A minibinder for the N-terminal Ras-GEF domain of RasGEF1A

The starting design is a 69-residue minibinder that lays three helices against a largely helical face of its target, the N-terminal Ras-GEF domain of Ras-GEF domain-containing family member 1A from Xenopus tropicalis.

Target sequence: QDGSLVSGSLEVLIERLVPTLDYYPDKTYIFTFLLSARIFIHPYEILAKVGQMCIKQKQQLESGSEADKAKLKSFAAKIIQLLREWTETFPFDFQDERARKEMKEIAQRITQCDEENGTIKKSISQMTQNVL

Starting binder sequence: SLIERAYEELEKYANSDDPEIRRAGRMGLSMLDRFVEEYGEEEEDEEEEEELMMKFFKTMVAELYEANN

On the binder's first helix, Arg5, Ala6 and Tyr13 meet target Leu35, Arg38 and Ile39. On the second, Glu20, Ile21 and Ala24 gather around target Phe31. The third carries Phe57, which sits among target Leu10, Phe33, Ser36, Ala37 and Phe40, then Met60 on target Ser36, Leu64 on target Thr32, and Tyr65 against target Asp26, Thr28 and Tyr29.

All structures here are computed models, and every effect on binding is predicted from them rather than measured. Each mutant is made from, and compared with, the best binder so far, called the baseline.

1. With glutamate 48 changed to glutamine, predicted affinity seems about the same as the baseline's. Glu48, on the third helix, has no steady contact with the target, so its charge may matter little, although the mutant cannot be placed on the target with confidence. The starting design stays the baseline.

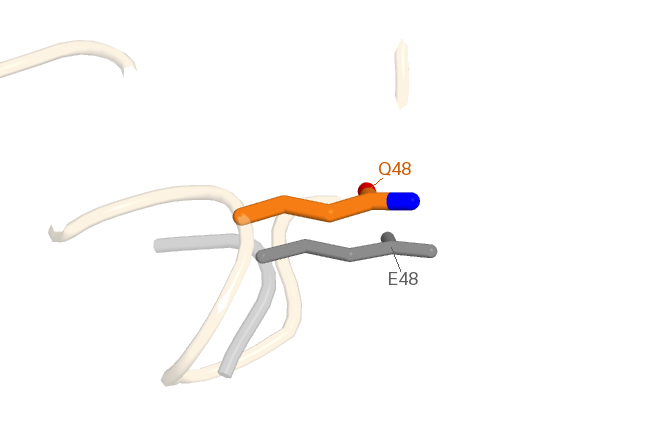
Glutamate 48 to glutamine, with the old side chain gray and the new one orange; target residues, blue in the close-ups, are too distant to be drawn here. The close-ups each come from a single predicted structure, whose polar contacts are dashed; only those that persist from model to model count as bonds in the text.

2. The mutant with isoleucine 21 to tyrosine and lysine 58 to tyrosine is predicted to bind about as strongly as the baseline. Tyr21 keeps target Phe31 and adds packing and a backbone hydrogen bond at Thr89. Where Lys58 hydrogen-bonds to target Ser9, Tyr58 lies against Leu5, Val6, Gly8, Ser9 and Leu13 and bonds to the nearby backbone. The added contacts bring no clear gain, and neither replacement is kept.

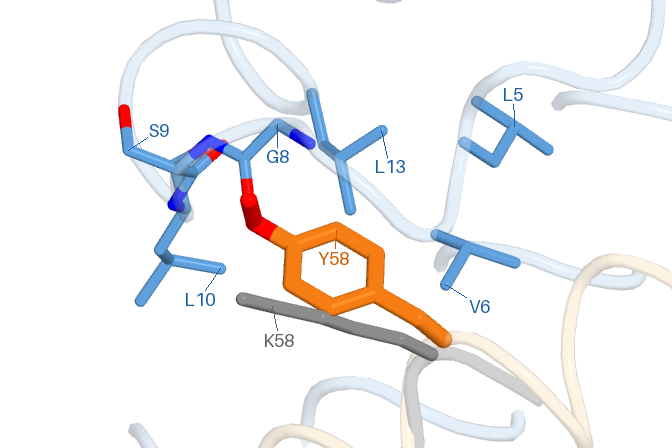
Lysine 58 to tyrosine, with target Leu5, Val6, Gly8, Ser9, Leu10 and Leu13.

3. When you change alanine 24 to valine, predicted affinity falls. Ala24 rests its methyl group on target Phe31, while the valine mutant has no reliable placement. A larger, branched side chain may sit less comfortably between the second helix and that ring. Alanine stays.

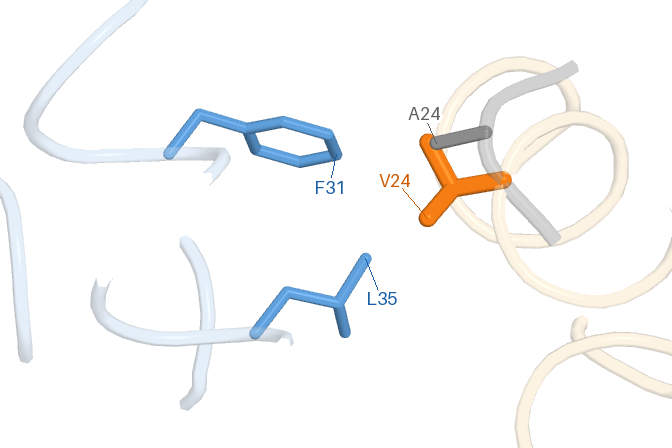
Alanine 24 to valine, with target Phe31 and Leu35.

4. For tyrosine 13 to asparagine, modelled affinity is higher than the baseline's. Asn13 keeps the packing against target Leu35 and the hydrogen bond to Arg38, though it loses tyrosine's bond to the Leu35 backbone. Elsewhere, binder Arg5 gains target Ile39 and binder Ile21 gains Leu35. A compact polar side chain plausibly does much the same job while letting its neighbours settle. This mutant becomes the baseline.

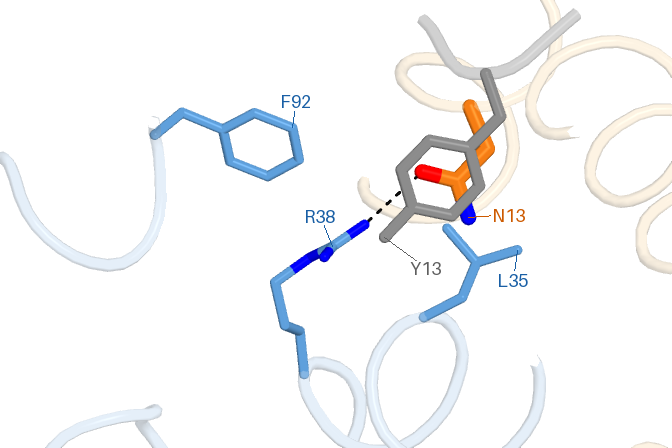
Tyrosine 13 to asparagine, with target Leu35, Arg38 and Phe92.

5. The mutant carrying glutamate 9 to leucine and methionine 60 to isoleucine is expected to bind far less strongly than the baseline. Before the change, Glu9 lies against target Arg38 and Met60 against target Ser36. Afterwards the model finds no convincing arrangement, so neither replacement can be singled out from this mutant. Both are dropped.

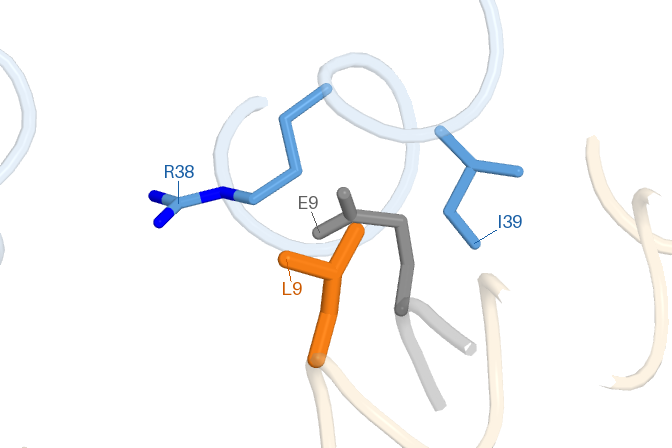
Glutamate 9 to leucine, with target Arg38 and Ile39.

6. When you change glycine 28 to glutamine and lysine 55 to alanine, predicted affinity rises sharply. Gly28, on the second helix, has no lasting contact, whereas Gln28 leans on target Leu35 and hydrogen-bonds to Ser36. Binder Asn13 also gains a bond to the Leu35 backbone. Position 55 makes no steady contact in either form. Glutamine may fill a gap, and both new residues suit a helix, but their shares cannot be separated. Both enter the baseline.

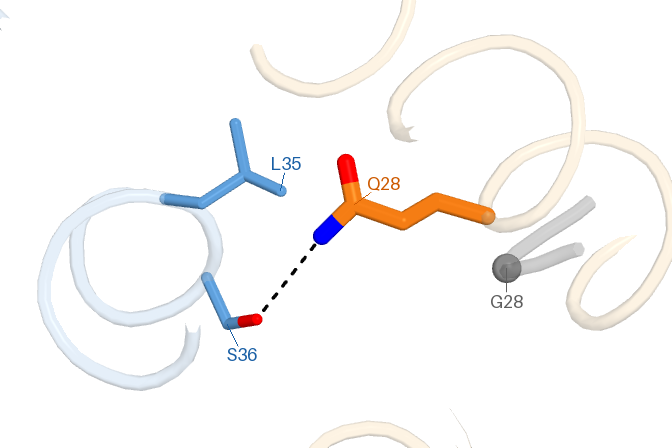
Glycine 28 to glutamine, with target Leu35 and Ser36.

7. With glutamate 9 to leucine and glutamate 20 to arginine, computed affinity is about level with the baseline's. Leu9 gives up a salt bridge to target Arg38 but still touches it and reaches Ile39. Arg20 lies on target Phe31 as the glutamate does. New nonpolar contact may offset the lost charge pair, and neither replacement is carried forward.

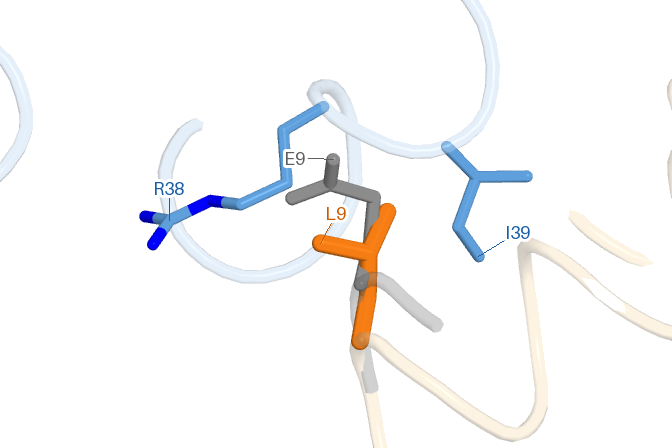
Glutamate 9 to leucine, beside target Arg38 and Ile39.

8. The isoleucine 21 to methionine mutant seems, in the model, to bind about as strongly as the baseline. Ile21 touches target Phe31 and Phe90, and the longer methionine adds Leu35 and Phe92. Meanwhile binder Leu2 leaves target Phe40 and binder Asn69 loses its hydrogen bond to Thr28, which may cancel the gain. Isoleucine stays.

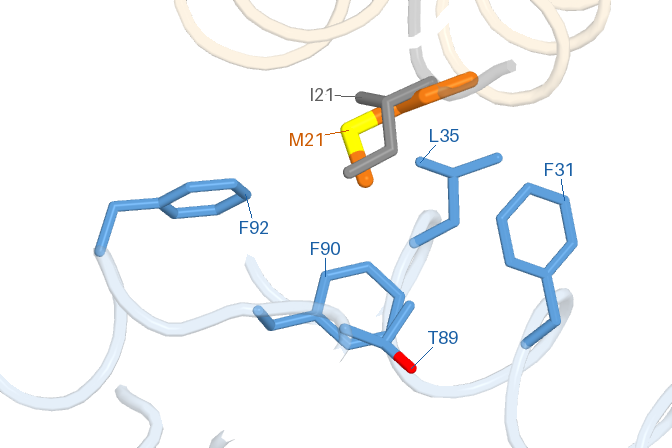
Isoleucine 21 to methionine, with target Phe31, Leu35, Thr89, Phe90 and Phe92.

9. When you change alanine 24 to valine and glutamate 50 to isoleucine, modelled affinity falls. Val24 keeps target Phe31 and adds Leu35, while position 50 goes from grazing target Ser4 to resting on Gln1. Binder Tyr65 loses its hydrogen bond to target Asp26. The decline agrees with that of valine alone in mutant 3, though Ile50 may contribute. Neither is kept.

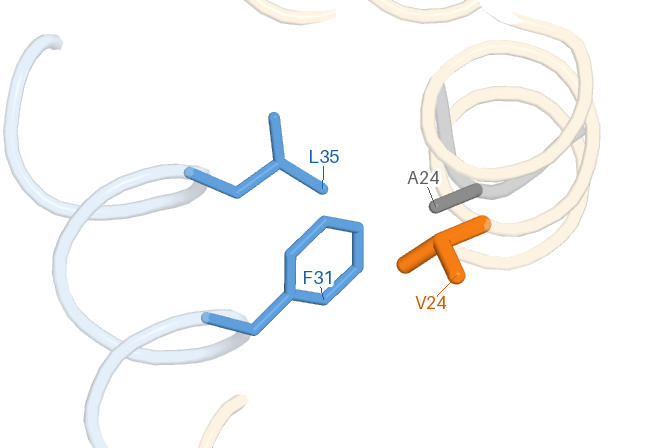
Alanine 24 to valine, beside target Phe31 and Leu35.

10. For glutamate 50 to asparagine, predicted affinity is much the same as the baseline's. Glu50 only brushes target Ser4, and the shorter, neutral asparagine has no steady partner. This part of the third helix appears to contribute little, and the baseline is unchanged.

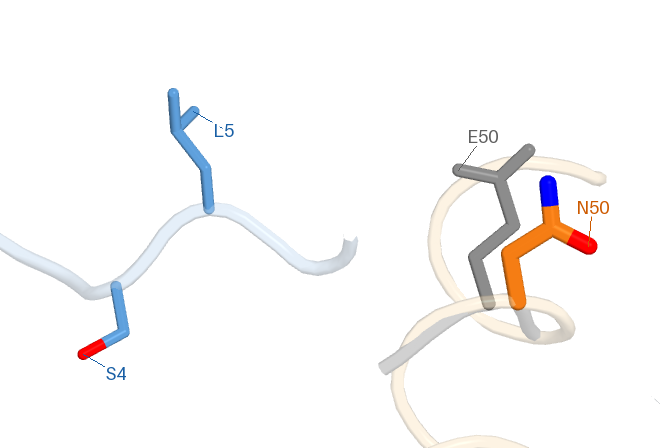
Glutamate 50 to asparagine, with target Ser4 and Leu5.

11. The phenylalanine 57 to leucine mutant is predicted to bind slightly more strongly than the baseline. Leu57 keeps target Leu13 and Ser36, gives up Leu10, Phe33, Ala37 and Phe40, and picks up Ile39. Binder Met54 now reaches target Ser9 and Leu10, although target Arg38 loses its salt bridge with Glu9 and its hydrogen bond with Asn13. The smaller hydrophobic side chain may let the third helix seat a little better. Leu57 joins the baseline.

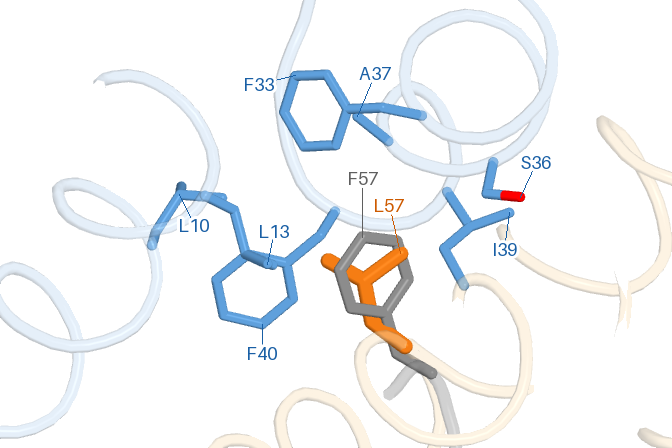
Phenylalanine 57 to leucine, with target Leu10, Leu13, Phe33, Ser36, Ala37, Ile39 and Phe40.

12. When you change methionine 60 to isoleucine, computed affinity falls. Met60 packs against target Ser36, which Ile60 scarcely reaches. On the binder's second helix, Glu20 loses target Phe31 and Gln28 loses its packing with Leu35. The site probably suits a long, flexible chain better than one branched near the backbone, which could also explain part of mutant 5. Methionine stays.

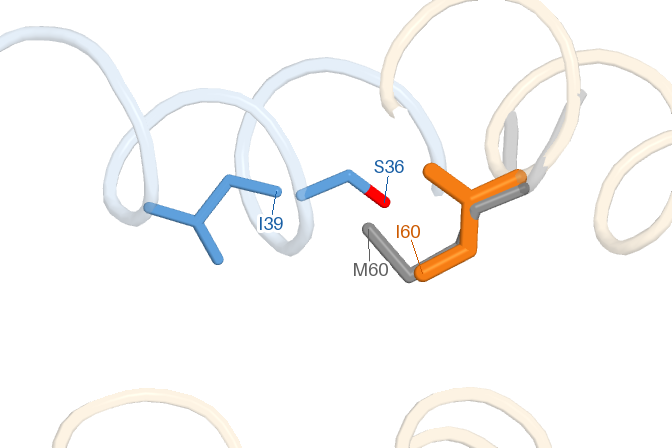
Methionine 60 to isoleucine, with target Ser36 and Ile39.

13. With leucine 64 to alanine, predicted affinity is far lower than the baseline's. Leu64 covers target Thr32, and without it the binder has no dependable position on the target. A methyl group is presumably too short to supply that packing, so leucine is retained.

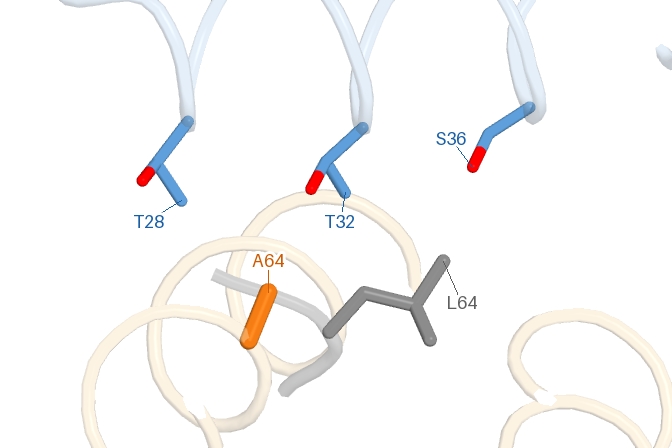
Leucine 64 to alanine, with target Thr28, Thr32 and Ser36.

14. The valine 61 to tryptophan mutant is expected to bind less strongly than the baseline. Val61 sits against target Tyr29 and Phe33, and tryptophan extends this to Leu5 and Thr32. Polar contacts with target Arg38 return, but binder Gln28 and Met54 lose their packing with Leu35 and Ser9, respectively. The bulky ring may shift the binder away from a better fit. Valine stays.

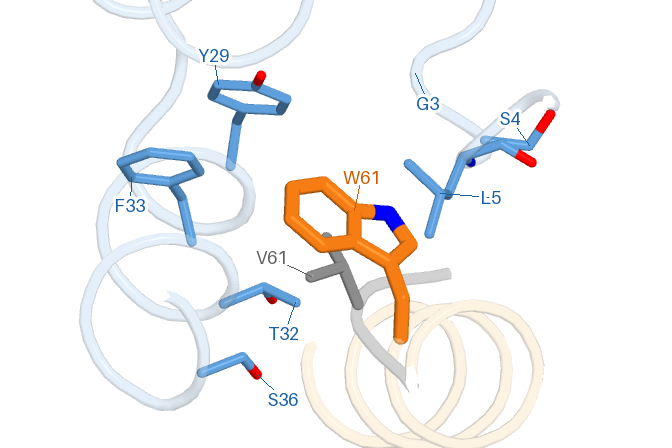
Valine 61 to tryptophan, with target residues including Leu5, Tyr29, Thr32 and Phe33.

15. When you change glutamate 20 to phenylalanine and lysine 58 to valine, predicted affinity drops steeply. In the baseline, Glu20 lies on target Phe31 and Lys58 just skims target Ser9 and Leu13. Both replacements trade a charged side chain for a hydrophobic one, but the mutant's placement is too uncertain for contacts to explain the loss. Neither is kept.

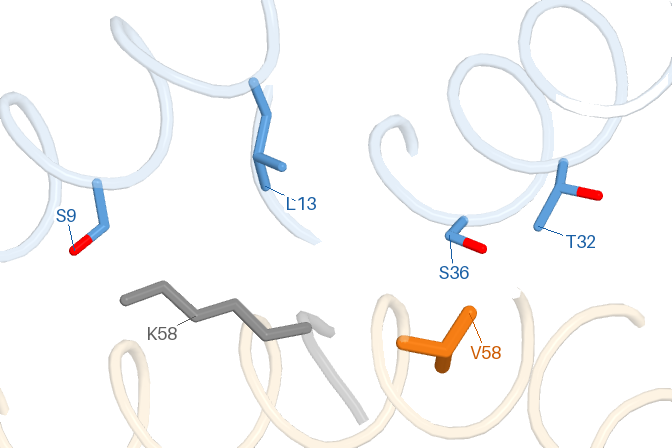
Lysine 58 to valine, with target Ser9, Leu13, Thr32 and Ser36.

16. For asparagine 13 to tryptophan together with leucine 57 to isoleucine, modelled affinity is far below the baseline's. Asn13 hydrogen-bonds to the backbone of target Leu35, and Leu57 fits against target Leu13, Ser36 and Ile39. The mutant yields no trustworthy complex. Added bulk on the first helix, altered branching on the third, or both could be responsible, and the baseline stands.

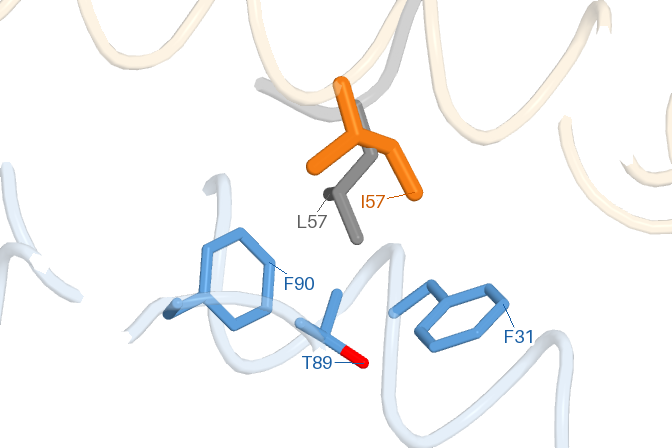
Leucine 57 to isoleucine, with the old binder laid onto the new pose and target Phe31, Thr89 and Phe90 drawn.

17. The alanine 6 to arginine mutant is predicted to bind about as strongly as the baseline. Arg6 keeps alanine's contact with target Ile39 and stretches to Phe40. Its neighbour Arg5, however, loses packing with Ile39 and a bond to the Arg38 backbone, and binder Glu9 comes off Arg38. The exchange looks roughly even, and alanine stays.

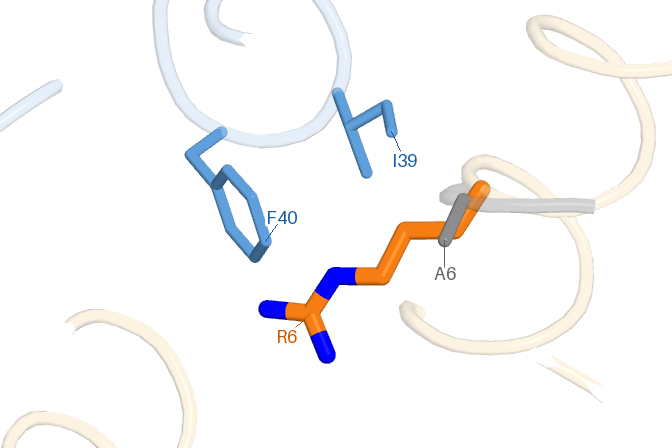
Alanine 6 to arginine, with target Ile39 and Phe40.

18. When you change tyrosine 65 to leucine, computed affinity falls a long way. Leu65 still touches target Thr28 and Tyr29 but loses both the packing and the hydrogen bond with Asp26. Across the interface, binder Arg5 loses its bonds to the backbone of target Arg38 and Ile39. Tyrosine's ring and hydroxyl may together help hold the whole binder in register, and it is retained.

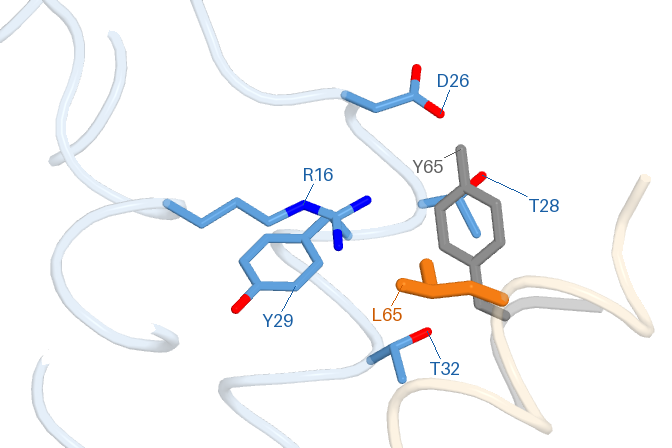
Tyrosine 65 to leucine, with target Arg16, Asp26, Thr28, Tyr29 and Thr32.

19. With asparagine 13 to tryptophan alone, predicted affinity is far lower than the baseline's. Asn13 nestles against target Leu35 and bonds to its backbone, while the tryptophan mutant cannot be positioned with any certainty. Since asparagine also outperforms tyrosine, limited room is a likely reason. Tryptophan could account for mutant 16 by itself, leaving the effect of Ile57 unknown. Asparagine stays.

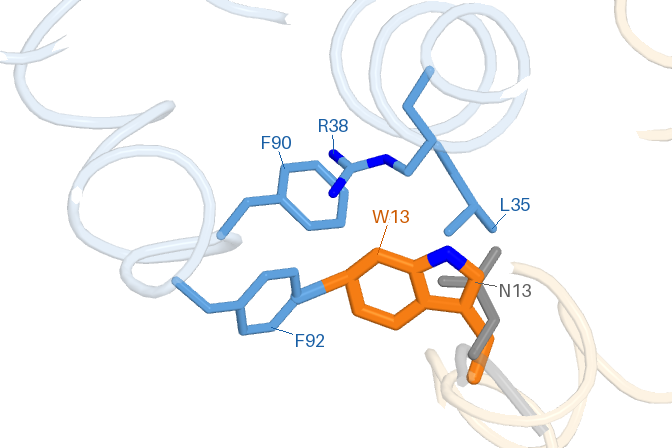
Asparagine 13 to tryptophan, with target Leu35, Arg38, Phe90 and Phe92.

The best design is mutant 11, which carries tyrosine 13 to asparagine, glycine 28 to glutamine, lysine 55 to alanine and phenylalanine 57 to leucine. It is predicted to bind far more strongly than the starting design, and its interface is modelled with confidence.

Final binder sequence: SLIERAYEELEKNANSDDPEIRRAGRMQLSMLDRFVEEYGEEEEDEEEEEELMMAFLKTMVAELYEANN

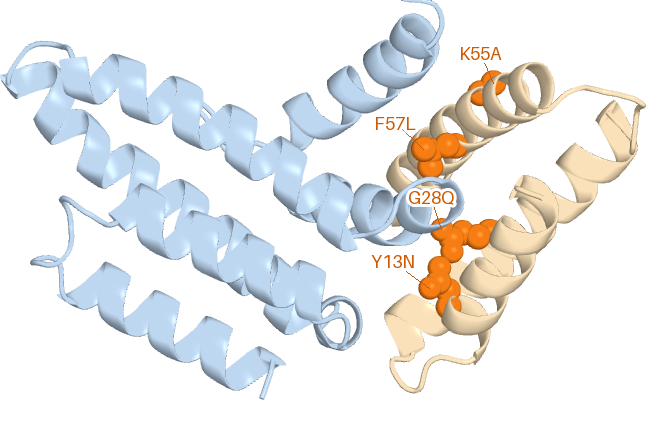
The whole final complex, with the target pale blue, the binder pale orange and the side chains that differ from the start as orange spheres.

The predictions favor a binder that covers the target's helical stretch from Thr28 to Phe40 with well-fitted nonpolar side chains, supported by hydrogen bonds. On the binder's third helix, that means tyrosine at 65 reaching target Asp26, leucine at 64 over Thr32, a small hydrophobic residue at 61 against Tyr29 and Phe33, and flexible methionine at 60 on Ser36. Leucine has a slight edge over phenylalanine at 57.

On the first helix, they favor compact, polar asparagine at 13 beside target Leu35, in a design where Arg5 bonds to the backbone of target Arg38 and Ile39. On the second, they favor alanine at 24 and isoleucine or methionine at 21 against target Phe31, with glutamine at 28 spanning Leu35 and Ser36. That glutamine's large predicted gain is known only in combination with Ala55.

The predictions argue against tryptophan at binder positions 13 and 61, valine at 24, isoleucine at 60, shorter side chains at 64 and 65, and the pairing of Phe20 with Val58. They also give little reason to chase extra contacts for their own sake, since larger residues at 6, 21 and 58 touch more of the target without clearly raising predicted affinity.